# Mutations in an antibody Fv modelled against a RidA family protein

Target, a RidA family protein from the Terrabacteria group (residues cited without a prefix): MPLEDKATRLRIMREIAKYDMDTSLMNCSVINGVVYIDGRVSPMRSAGAPTDLRRVFENLEDTFRGMRDIQDVVIAVAYDTS

Starting Fv (heavy chain H: and light chain L:, each numbered sequentially): VH: EVQLQQSGAELVKPGASVKLSCTASGFTLTNYFVHWVKQRPEQGLEWIGRIDFVLGITKYDPKFQGKATITADTSSNSAYLQLSSLTSEDTAVYYCSREYYGDPDTYWGQGTLVTVSA VL: DIQMTQSPSSLSASLGGKVTITCKASQDVKDLLAWYQHKPGKGPRLLIHYGSILHPGIPSRFSGSGSGRDYSFSISNLEPEDIATYYCLQENYSPTFGGGTKLEIK

The two are predicted to dock like this:
């Protein structure tokens, strides 16, 4: 992974880590500035954990698209419910 | 000029509550997380929690669950930390910081001293 | 809960010298580790992020390295303004500071 893509991936993962979600089955890669996020994301039971994971990722996608070194964002995550 | 201005020092009694403010000037908090950090005298830093200013989503360190409540008010461009059921262990300096969404840029307020004394 | 073990808790060193501080995490923090400088009466100052990336405006005599659970931070060519307490911070989980390292220069 090119150095720029590695740094971008860390920045993406840091933003996702701010939310209390189960991302153990989620994958994230960055290739030539294109962010790919797939796999599965599940809600957590902890206090303050988001319940609308789709809304969280819609907001994250908008944020990622606005980042300086990101060419495109492709999110294909399955959201587990309840 | 970009600033985070925190409210003034507090002297409070055990068992009371206190609400600290952190107000941004020169920018809006709309695209930011706001974090709160505790420093006890002669001790280290402890992360309390944060709020996503737009989504209203909070996260707390488990040690502060039930002790701390973080809120935000877009109309006053401010975030707040409420501490309940105060004890001497809550005597500390409390810092707020902003974090730009997706960019590791950190600005810190000047800190607010809270003293819990009978 | 993730544990962050920072060593040493205090240091004394000479001007122009070099010091090294370490942080060990109880779990892999996936390079989401930062180093901060803290002086009394001021908010903490970010020095290094993502384990090794120098924050803009920070002198190159500050450096960081490591991965996984084990991280190191060094200050070379020590100057009087480096007297401070230094902290690591992991951000892969609920953010957690190390215990801090108080640096004195004689």
């Amino acid at each position: 992974m090119p150095l720029e893509d590695k740094a971008t991936r860390l920045r993406i993962m840091r933003e996702i880590a701010k939310y209390d979600m189960d991302t153990s089955l989620m994958n994230c890669s960055v290739i030539n500035g294109v962010v790919y996020i797939d796999g599965r994301v599940s809600p957590m039971r902890s206090a303050g954990a988001p319940t609308d994971l789709r809304r969280v990722f819609e907001n994250l996608e908008d944020t990622f698209r606005g980042m300086r070194d990101i060419q495109d964002v492709v999110i294909a995550v399955a959201y587990d419910t309840s | 000029e970009v600033q985070l201005q925190q409210s003034g020092a507090e002297l409070v009694k055990p068992g009371a509550s206190v609400k600290l403010s952190c107000t941004a000037s020169g920018f809006t908090l709309t695209n930011y997380f706001v974090h709160w950090v505790k420093q006890r005298p002669e001790q280290g830093l402890e992360w309390i929690g944060r709020i996503d200013f737009v989504l209203g989503i909070t996260k707390y360190d488990p040690k502060f669950q039930g002790k701390a409540t973080i809120t935000a008010d877009t109309s006053s461009n401010s975030a707040y930390l409420q501490l309940s059921s105060l004890t001497s262990e809550d005597t500390a300096v409390y810092y707020c910081s902003r974090e730009y969404y997706g960019d590791p840029d950190t600005y810190w307020g000047q800190g607010t001293l809270v003293t819990v004394s009978a | 809960d993730i544990q962050m073990t920072q060593s040493p808790s205090s240091l004394s060193a000479s001007l122009g010298g070099k010091v090294t501080i370490t942080c060990k995490a109880s779990q892999d923090v996936k390079d989401l580790l930062a180093w901060y400088q803290h002086k009394p009466g001021k908010g903490p100052r970010l020095l290094i992020h993502y384990g090794s990336i120098l924050h803009p405006g920070i002198p190159s005599r500050f450096s960081g390295s490591g991965s996984g659970r084990d991280y190191s931070f060094s200050i070379s060519n020590l100057e009087p303004e480096d007297i401070a307490t230094y902290y690591c911070l992991q951000e892969n989980y609920s953010p957690t500071f190390g215990g801090g390292t108080k640096l004195e220069i004689k």

Every structure and binding outcome described here was predicted by computation, and none was measured.

Trial 1. Under H:Asp52Tyr + H:Glu99Leu, predicted affinity fell below that of the starting design. H:Asp52, in CDR-H2, had hydrogen-bonded to Tyr19 in a target loop. H:Glu99, in CDR-H3, had formed salt bridges with the helical residues Arg14 and Lys18, despite the like charge of Glu15 nearby. The variant could not be placed reliably on the target. Removing either carboxylate could have been responsible, and the starting sequence remained the working design.

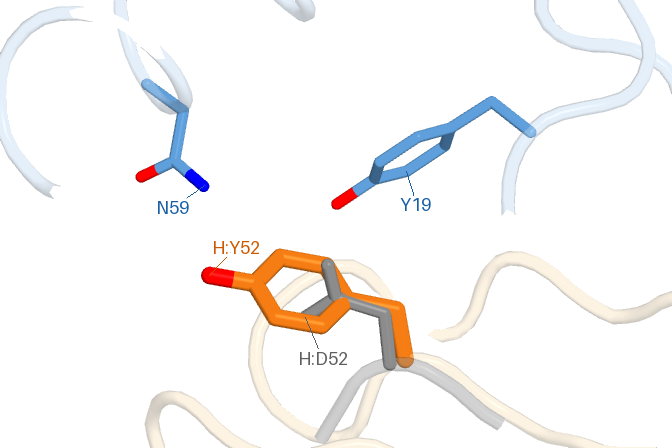
H:Asp52Tyr is laid onto the earlier pose near Tyr19 and Asn59, with the old side chain gray, the new one orange and target residues blue. Only one of the repeated predictions is pictured each time, with dashes for its possible hydrogen bonds; the text counts only contacts that most of the models share.

Trial 2. The H:Asp52Val variant was expected to bind more weakly than the working design. Valine cannot replace the side-chain hydrogen bond to Tyr19, and the binding orientation was again uncertain. This single mutation suggested that the aspartate mattered in its own right, and it was not kept.

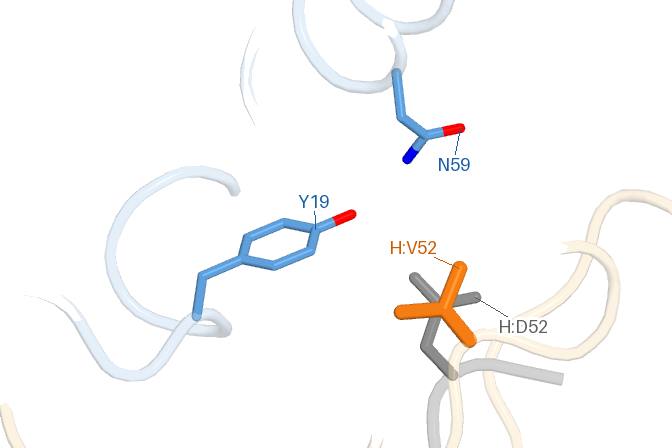
H:Asp52Val is shown with Tyr19 and Asn59.

Trial 3. L:Tyr50Glu yielded a looser predicted binder and was discarded. The CDR-L2 tyrosine had rested against Leu10, Arg11 and Arg14 on a target helix, whereas no dependable pose emerged with glutamate. Two nearby arginines might seem to invite an acid, but this position probably needed a nonpolar surface to cover the leucine and the aliphatic parts of those side chains.

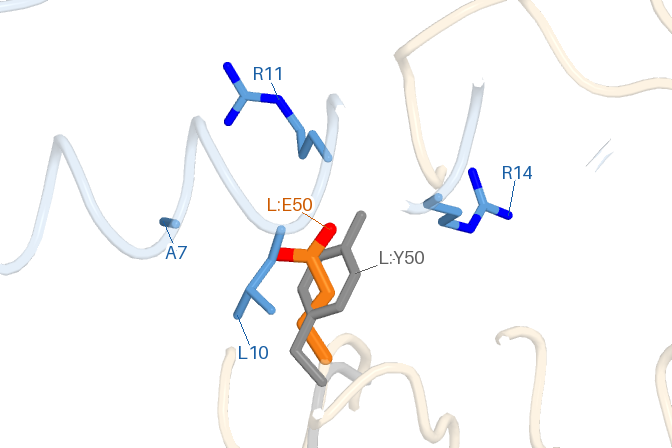
L:Tyr50Glu is shown with Ala7, Leu10, Arg11 and Arg14.

Trial 4. The H:Arg50Glu + L:Lys30Phe variant looked like a worse binder in the prediction. H:Arg50, in CDR-H2, had lain against Lys18 and hydrogen-bonded to its backbone, while L:Lys30, in CDR-L1, had only grazed Leu10. Glutamate cannot donate such a bond, which offered one explanation. However, the variant's placement was uncertain and the two effects could not be separated. Neither mutation was retained.

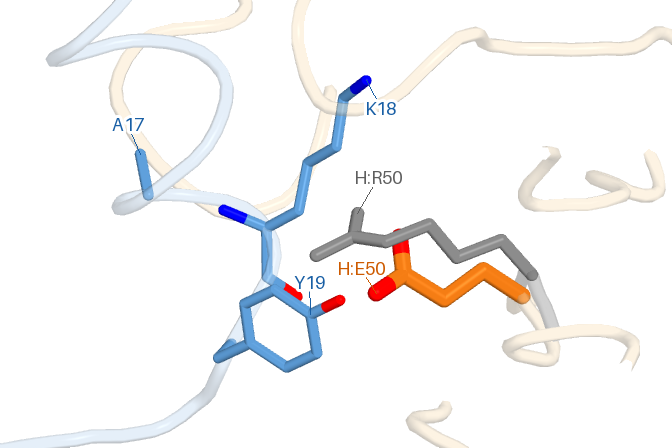
H:Arg50Glu is overlaid on the earlier pose beside Ala17, Lys18 and Tyr19.

Trial 5. For H:Leu55Glu, predicted affinity was compromised. The CDR-H2 leucine had packed against Asn59 on another target helix, and the glutamate variant had no well-defined binding mode. Putting a charge where a nonpolar side chain had fitted was a plausible cause, so the leucine stayed.

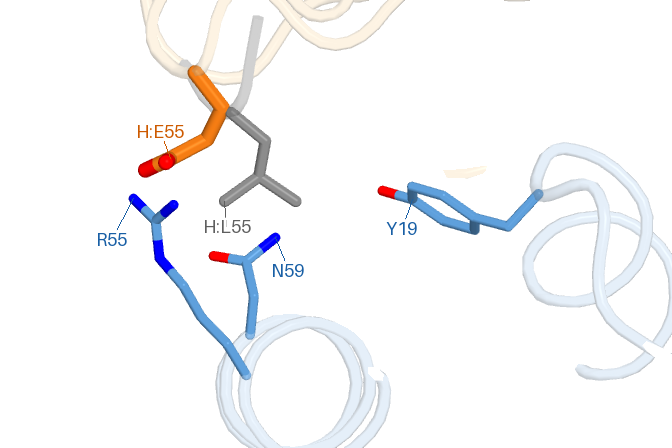
H:Leu55Glu is overlaid on the earlier pose beside Tyr19, Arg55 and Asn59.

Trial 6. With H:Phe53Leu, the modelled interface was far better than that of the working design. Neither side chain at this CDR-H2 position made consistent contact with the target. Nearby residues gained packing contacts, however: H:Leu55 with Val56, H:Ile57 with Pro50, and H:Lys59 with Asp20. The smaller residue may have let the loop settle more closely against the target. This variant became the working design.

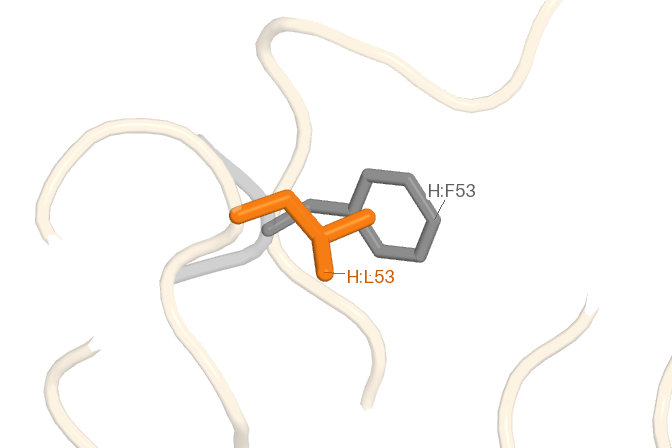
H:Phe53Leu is shown with no target residue close enough to be drawn.

Trial 7. Under H:Leu55Tyr, predicted affinity dropped sharply. In the working design, leucine nestled among Tyr19, Arg55, Val56 and Asn59. Tyrosine kept only Asn59 of these partners, although it added hydrogen bonds to the Asn59 backbone and to Thr63. The contacts of H:Ile57 with Pro50 and H:Lys59 with Asp20 also disappeared. Taken with the glutamate result, this suggested that a compact aliphatic fit was worth more here than polar interactions. The mutation was dropped.

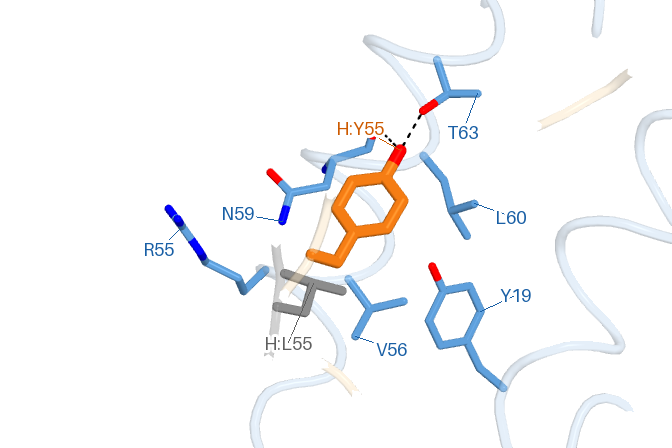
H:Leu55Tyr is shown with Tyr19, Arg55, Val56, Asn59, Leu60 and Thr63.

Trial 8. The H:Thr106Ser + L:Asp31Glu variant was expected to bind on par with the working design. Position H:106, in CDR-H3, had no persistent target contact with either residue. In CDR-L1, glutamate preserved the aspartate's packing against Leu10 and added a salt bridge with Lys6. The contacts did not explain why that addition brought no net gain, and the pair was not carried forward.

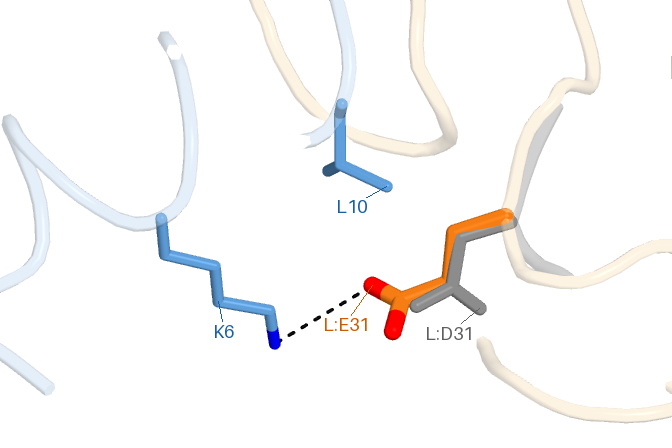
L:Asp31Glu is shown with Lys6 and Leu10.

Trial 9. L:Glu91Gln produced a much looser predicted binder. The CDR-L3 glutamate had packed against Arg14 and formed a salt bridge with it. Glutamine kept the packing but offered only a neutral hydrogen bond. Because the two side chains are almost identical in size and shape, the loss pointed to the negative charge as the important feature. Glutamate was retained.

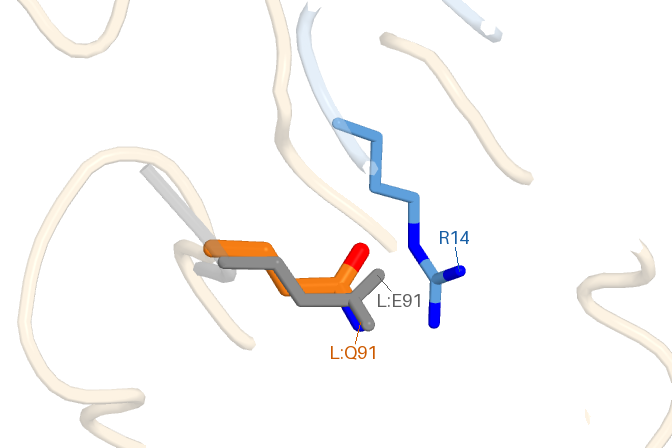
L:Glu91Gln is shown with Arg14.

Trial 10. The H:Asp52Leu variant looked like a far worse binder in the model. Leucine packed against Tyr19 where aspartate had hydrogen-bonded to it. In CDR-H3, the backbone of H:Gly102 also lost its hydrogen bonds to Arg11 and Glu15. Nonpolar contact apparently could not substitute for the aspartate's bond, and the disturbance extended to another loop. The working design was unchanged.

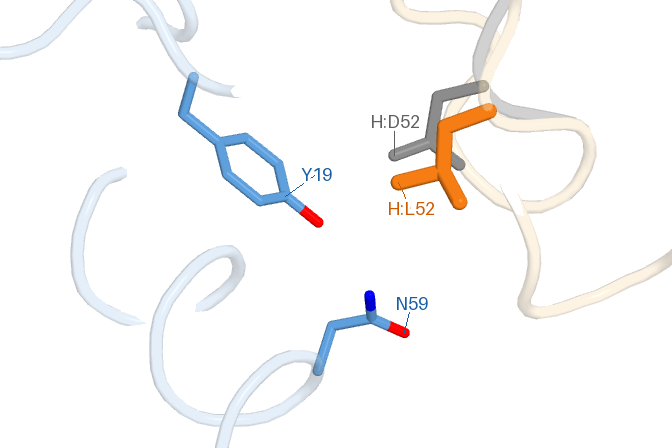
H:Asp52Leu is shown with Tyr19 and Asn59.

Trial 11. For L:Tyr50His, predicted affinity was severely compromised. Histidine still touched Leu10 and Arg11 and gained a hydrogen bond to the Leu10 backbone, but it lost the tyrosine's contact with Arg14. As with glutamate, a more polar side chain seemed a poor cover for this part of the helix. The mutation was not kept.

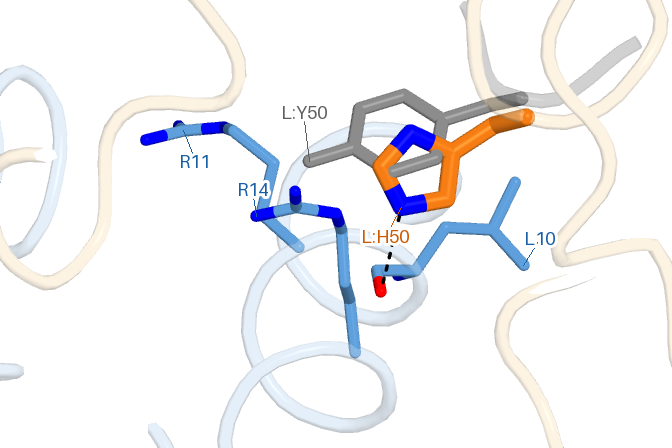
L:Tyr50His is shown with Leu10, Arg11 and Arg14.

Trial 12. With L:Asp31Glu alone, the modelled interface was better than that of the working design. As in trial 8, glutamate stayed against Leu10 and formed a salt bridge with Lys6, probably because its extra methylene extended the carboxylate's reach. The comparison suggested that H:Thr106Ser had masked the benefit earlier, although no contact showed how. L:Asp31Glu joined H:Phe53Leu in the working design.

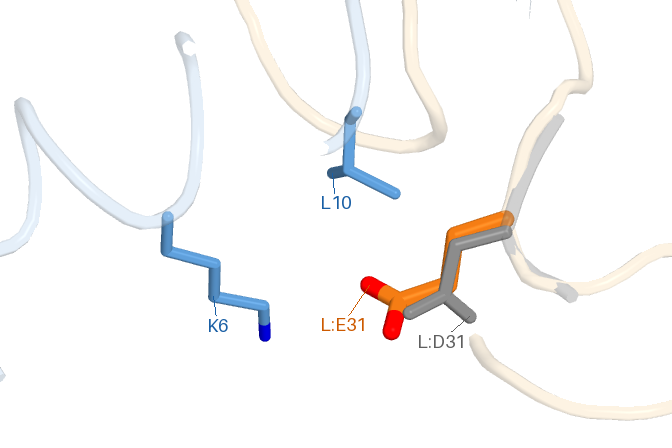
L:Asp31Glu is shown beside Lys6 and Leu10.

Trial 13. Under H:Arg50Ile + H:Thr58Gln, predicted affinity declined. Isoleucine kept the packing against Lys18 but could not reproduce the arginine's hydrogen bond to its backbone. Position H:58, also in CDR-H2, only brushed Gly48 before and after. Elsewhere, L:Leu32 gained contact with Met13, while H:Leu55 lost Tyr19 and H:Lys59 lost a salt bridge with Asp20. Both variants lacking H:Arg50 had now fared worse, consistent with a role for its hydrogen bond, but each carried a second mutation. The pair was discarded.

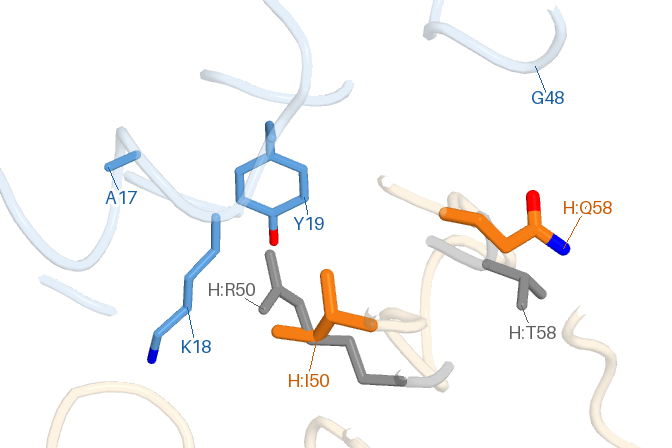
H:Arg50Ile + H:Thr58Gln is shown with Ala17, Lys18, Tyr19 and Gly48.

Trial 14. The H:Tyr101Arg + L:Tyr50Ile variant was expected to bind more strongly than the working design. In CDR-H3, the tyrosine's packing against Thr63 gave way to a hydrogen bond from arginine to Tyr19. L:Ile50 kept contact with Leu10 and Arg11 and exchanged Arg14 for Ala7, while the H:Gly102 backbone lost its bond to Arg11. Unlike glutamate and histidine, isoleucine presented a wholly nonpolar side chain to the helix, which may have suited it. The gain could not be assigned to either mutation alone, and both entered the working design.

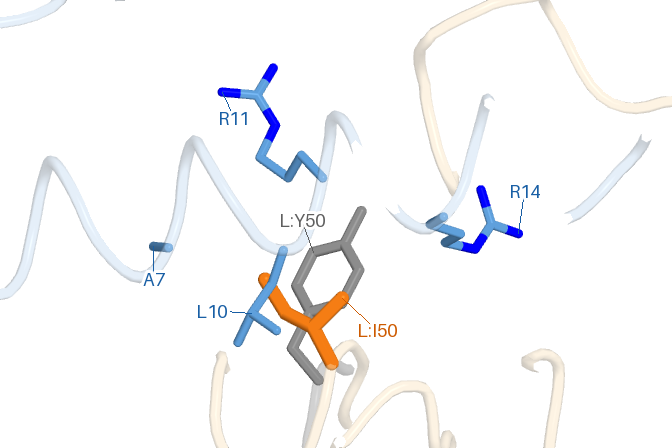
L:Tyr50Ile is shown with Ala7, Leu10, Arg11 and Arg14.

Trial 15. H:Phe33Leu gave a binder predicted to be about as tight as the working design. The CDR-H1 phenylalanine had packed against Lys18 and Tyr19, whereas leucine reached only Lys18. The ring's contact with Tyr19 therefore seemed dispensable, perhaps because several other binder residues also engaged that tyrosine. With no gain, the mutation was not adopted.

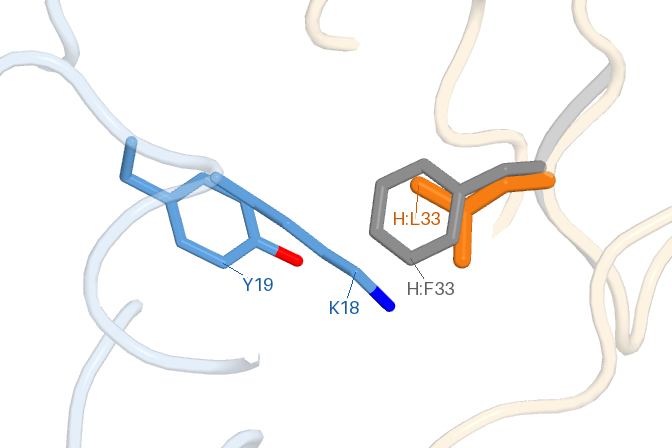
H:Phe33Leu is shown with Lys18 and Tyr19.

Trial 16. The H:Asp52Trp + H:Pro104Asp variant looked like a far worse binder in the prediction. Tryptophan replaced the hydrogen bond to Tyr19 with packing. In CDR-H3, proline had made only marginal contact with Arg14, and the new aspartate formed a salt bridge with Arg68. The H:Val54 backbone also gained a hydrogen bond to Arg55. The decline despite these additions matched the other replacements of H:Asp52, although losing the proline's rigidity could also have contributed. Neither mutation was kept.

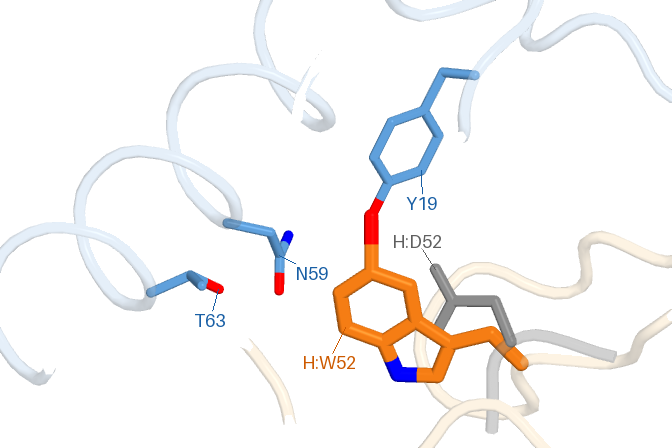
H:Asp52Trp is shown with Tyr19, Asn59 and Thr63.

Trial 17. For L:Asn92Trp, predicted affinity was essentially unaltered. The CDR-L3 asparagine had only skimmed Ala17, while tryptophan packed against both Met13 and Ala17. The contacts did not reveal why this added nonpolar surface brought no benefit. Asparagine remained in the working design.

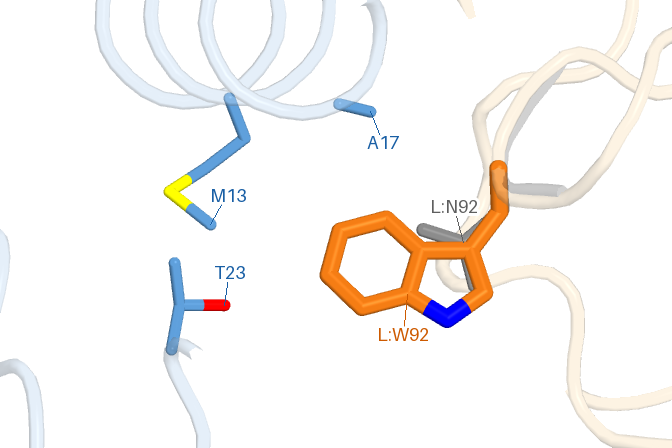
L:Asn92Trp is shown with Met13, Ala17 and Thr23.

Trial 18. With L:Ile50Tyr + L:Asn92Asp, the modelled interface was worse than that of the working design. The restored tyrosine regained Arg14 and gave up Ala7, while aspartate, like asparagine, scarcely reached Ala17. The result was compatible with a preference for isoleucine at L:50, but the new charge at L:92 could also have been responsible. The pair was not retained.

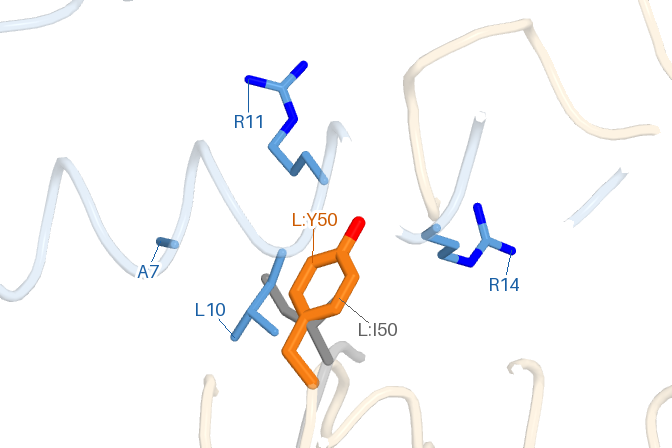
L:Ile50Tyr is shown with Ala7, Leu10, Arg11 and Arg14.

The best design overall was that of trial 14, carrying H:Phe53Leu + H:Tyr101Arg + L:Asp31Glu + L:Tyr50Ile. Its interface was modelled with confidence, and it was predicted to bind far better than the starting Fv.

Final Fv: VH: EVQLQQSGAELVKPGASVKLSCTASGFTLTNYFVHWVKQRPEQGLEWIGRIDLVLGITKYDPKFQGKATITADTSSNSAYLQLSSLTSEDTAVYYCSREYRGDPDTYWGQGTLVTVSA VL: DIQMTQSPSSLSASLGGKVTITCKASQDVKELLAWYQHKPGKGPRLLIHIGSILHPGIPSRFSGSGSGRDYSFSISNLEPEDIATYYCLQENYSPTFGGGTKLEIK

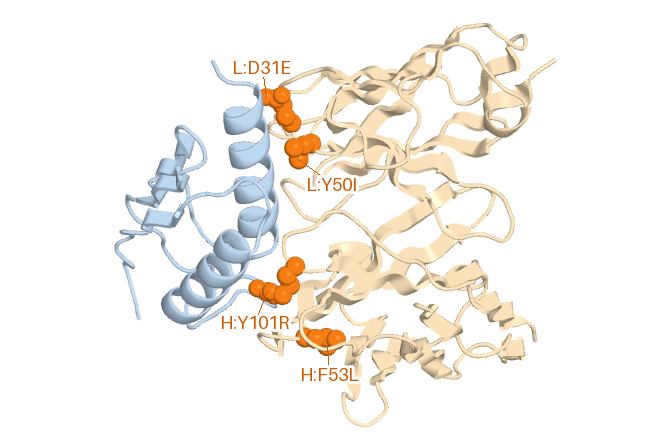
The whole final complex is shown with the target pale blue, the binder pale orange and the side chains that differ from the start as orange spheres.

Against this target, the predictions favored acidic side chains facing the basic residues of the helix running from Lys6 to Lys18. L:Glu91 paired with Arg14, and L:Glu31 was long enough to reach Lys6. H:Glu99 bridged Arg14 and Lys18, although it was never changed alone. The patch around Ala7, Leu10 and Arg11 was best met by a nonpolar residue at L:50, with isoleucine in the best design and L:Leu32 packing alongside.

Around Lys18, Tyr19 and Asp20, the favored design combined hydrogen bonds from H:Asp52, H:Arg50 and H:Arg101 with a salt bridge from H:Lys59. The evidence was strongest for H:Asp52, where every replacement tried fared worse. The predictions also favored leucine at H:55, fitted among Tyr19, Arg55, Val56 and Asn59, and leucine over phenylalanine at H:53, which appeared to act indirectly.

The changes to avoid, on these predictions, were neutralizing L:Glu91, putting hydrophobic or aromatic residues at H:52, placing glutamate or histidine at L:50, and introducing charge or aromatic bulk at H:55. Leucine at H:33 and tryptophan at L:92 were tolerated without gain, and new hydrogen bonds generally did not compensate for lost packing or charge pairing.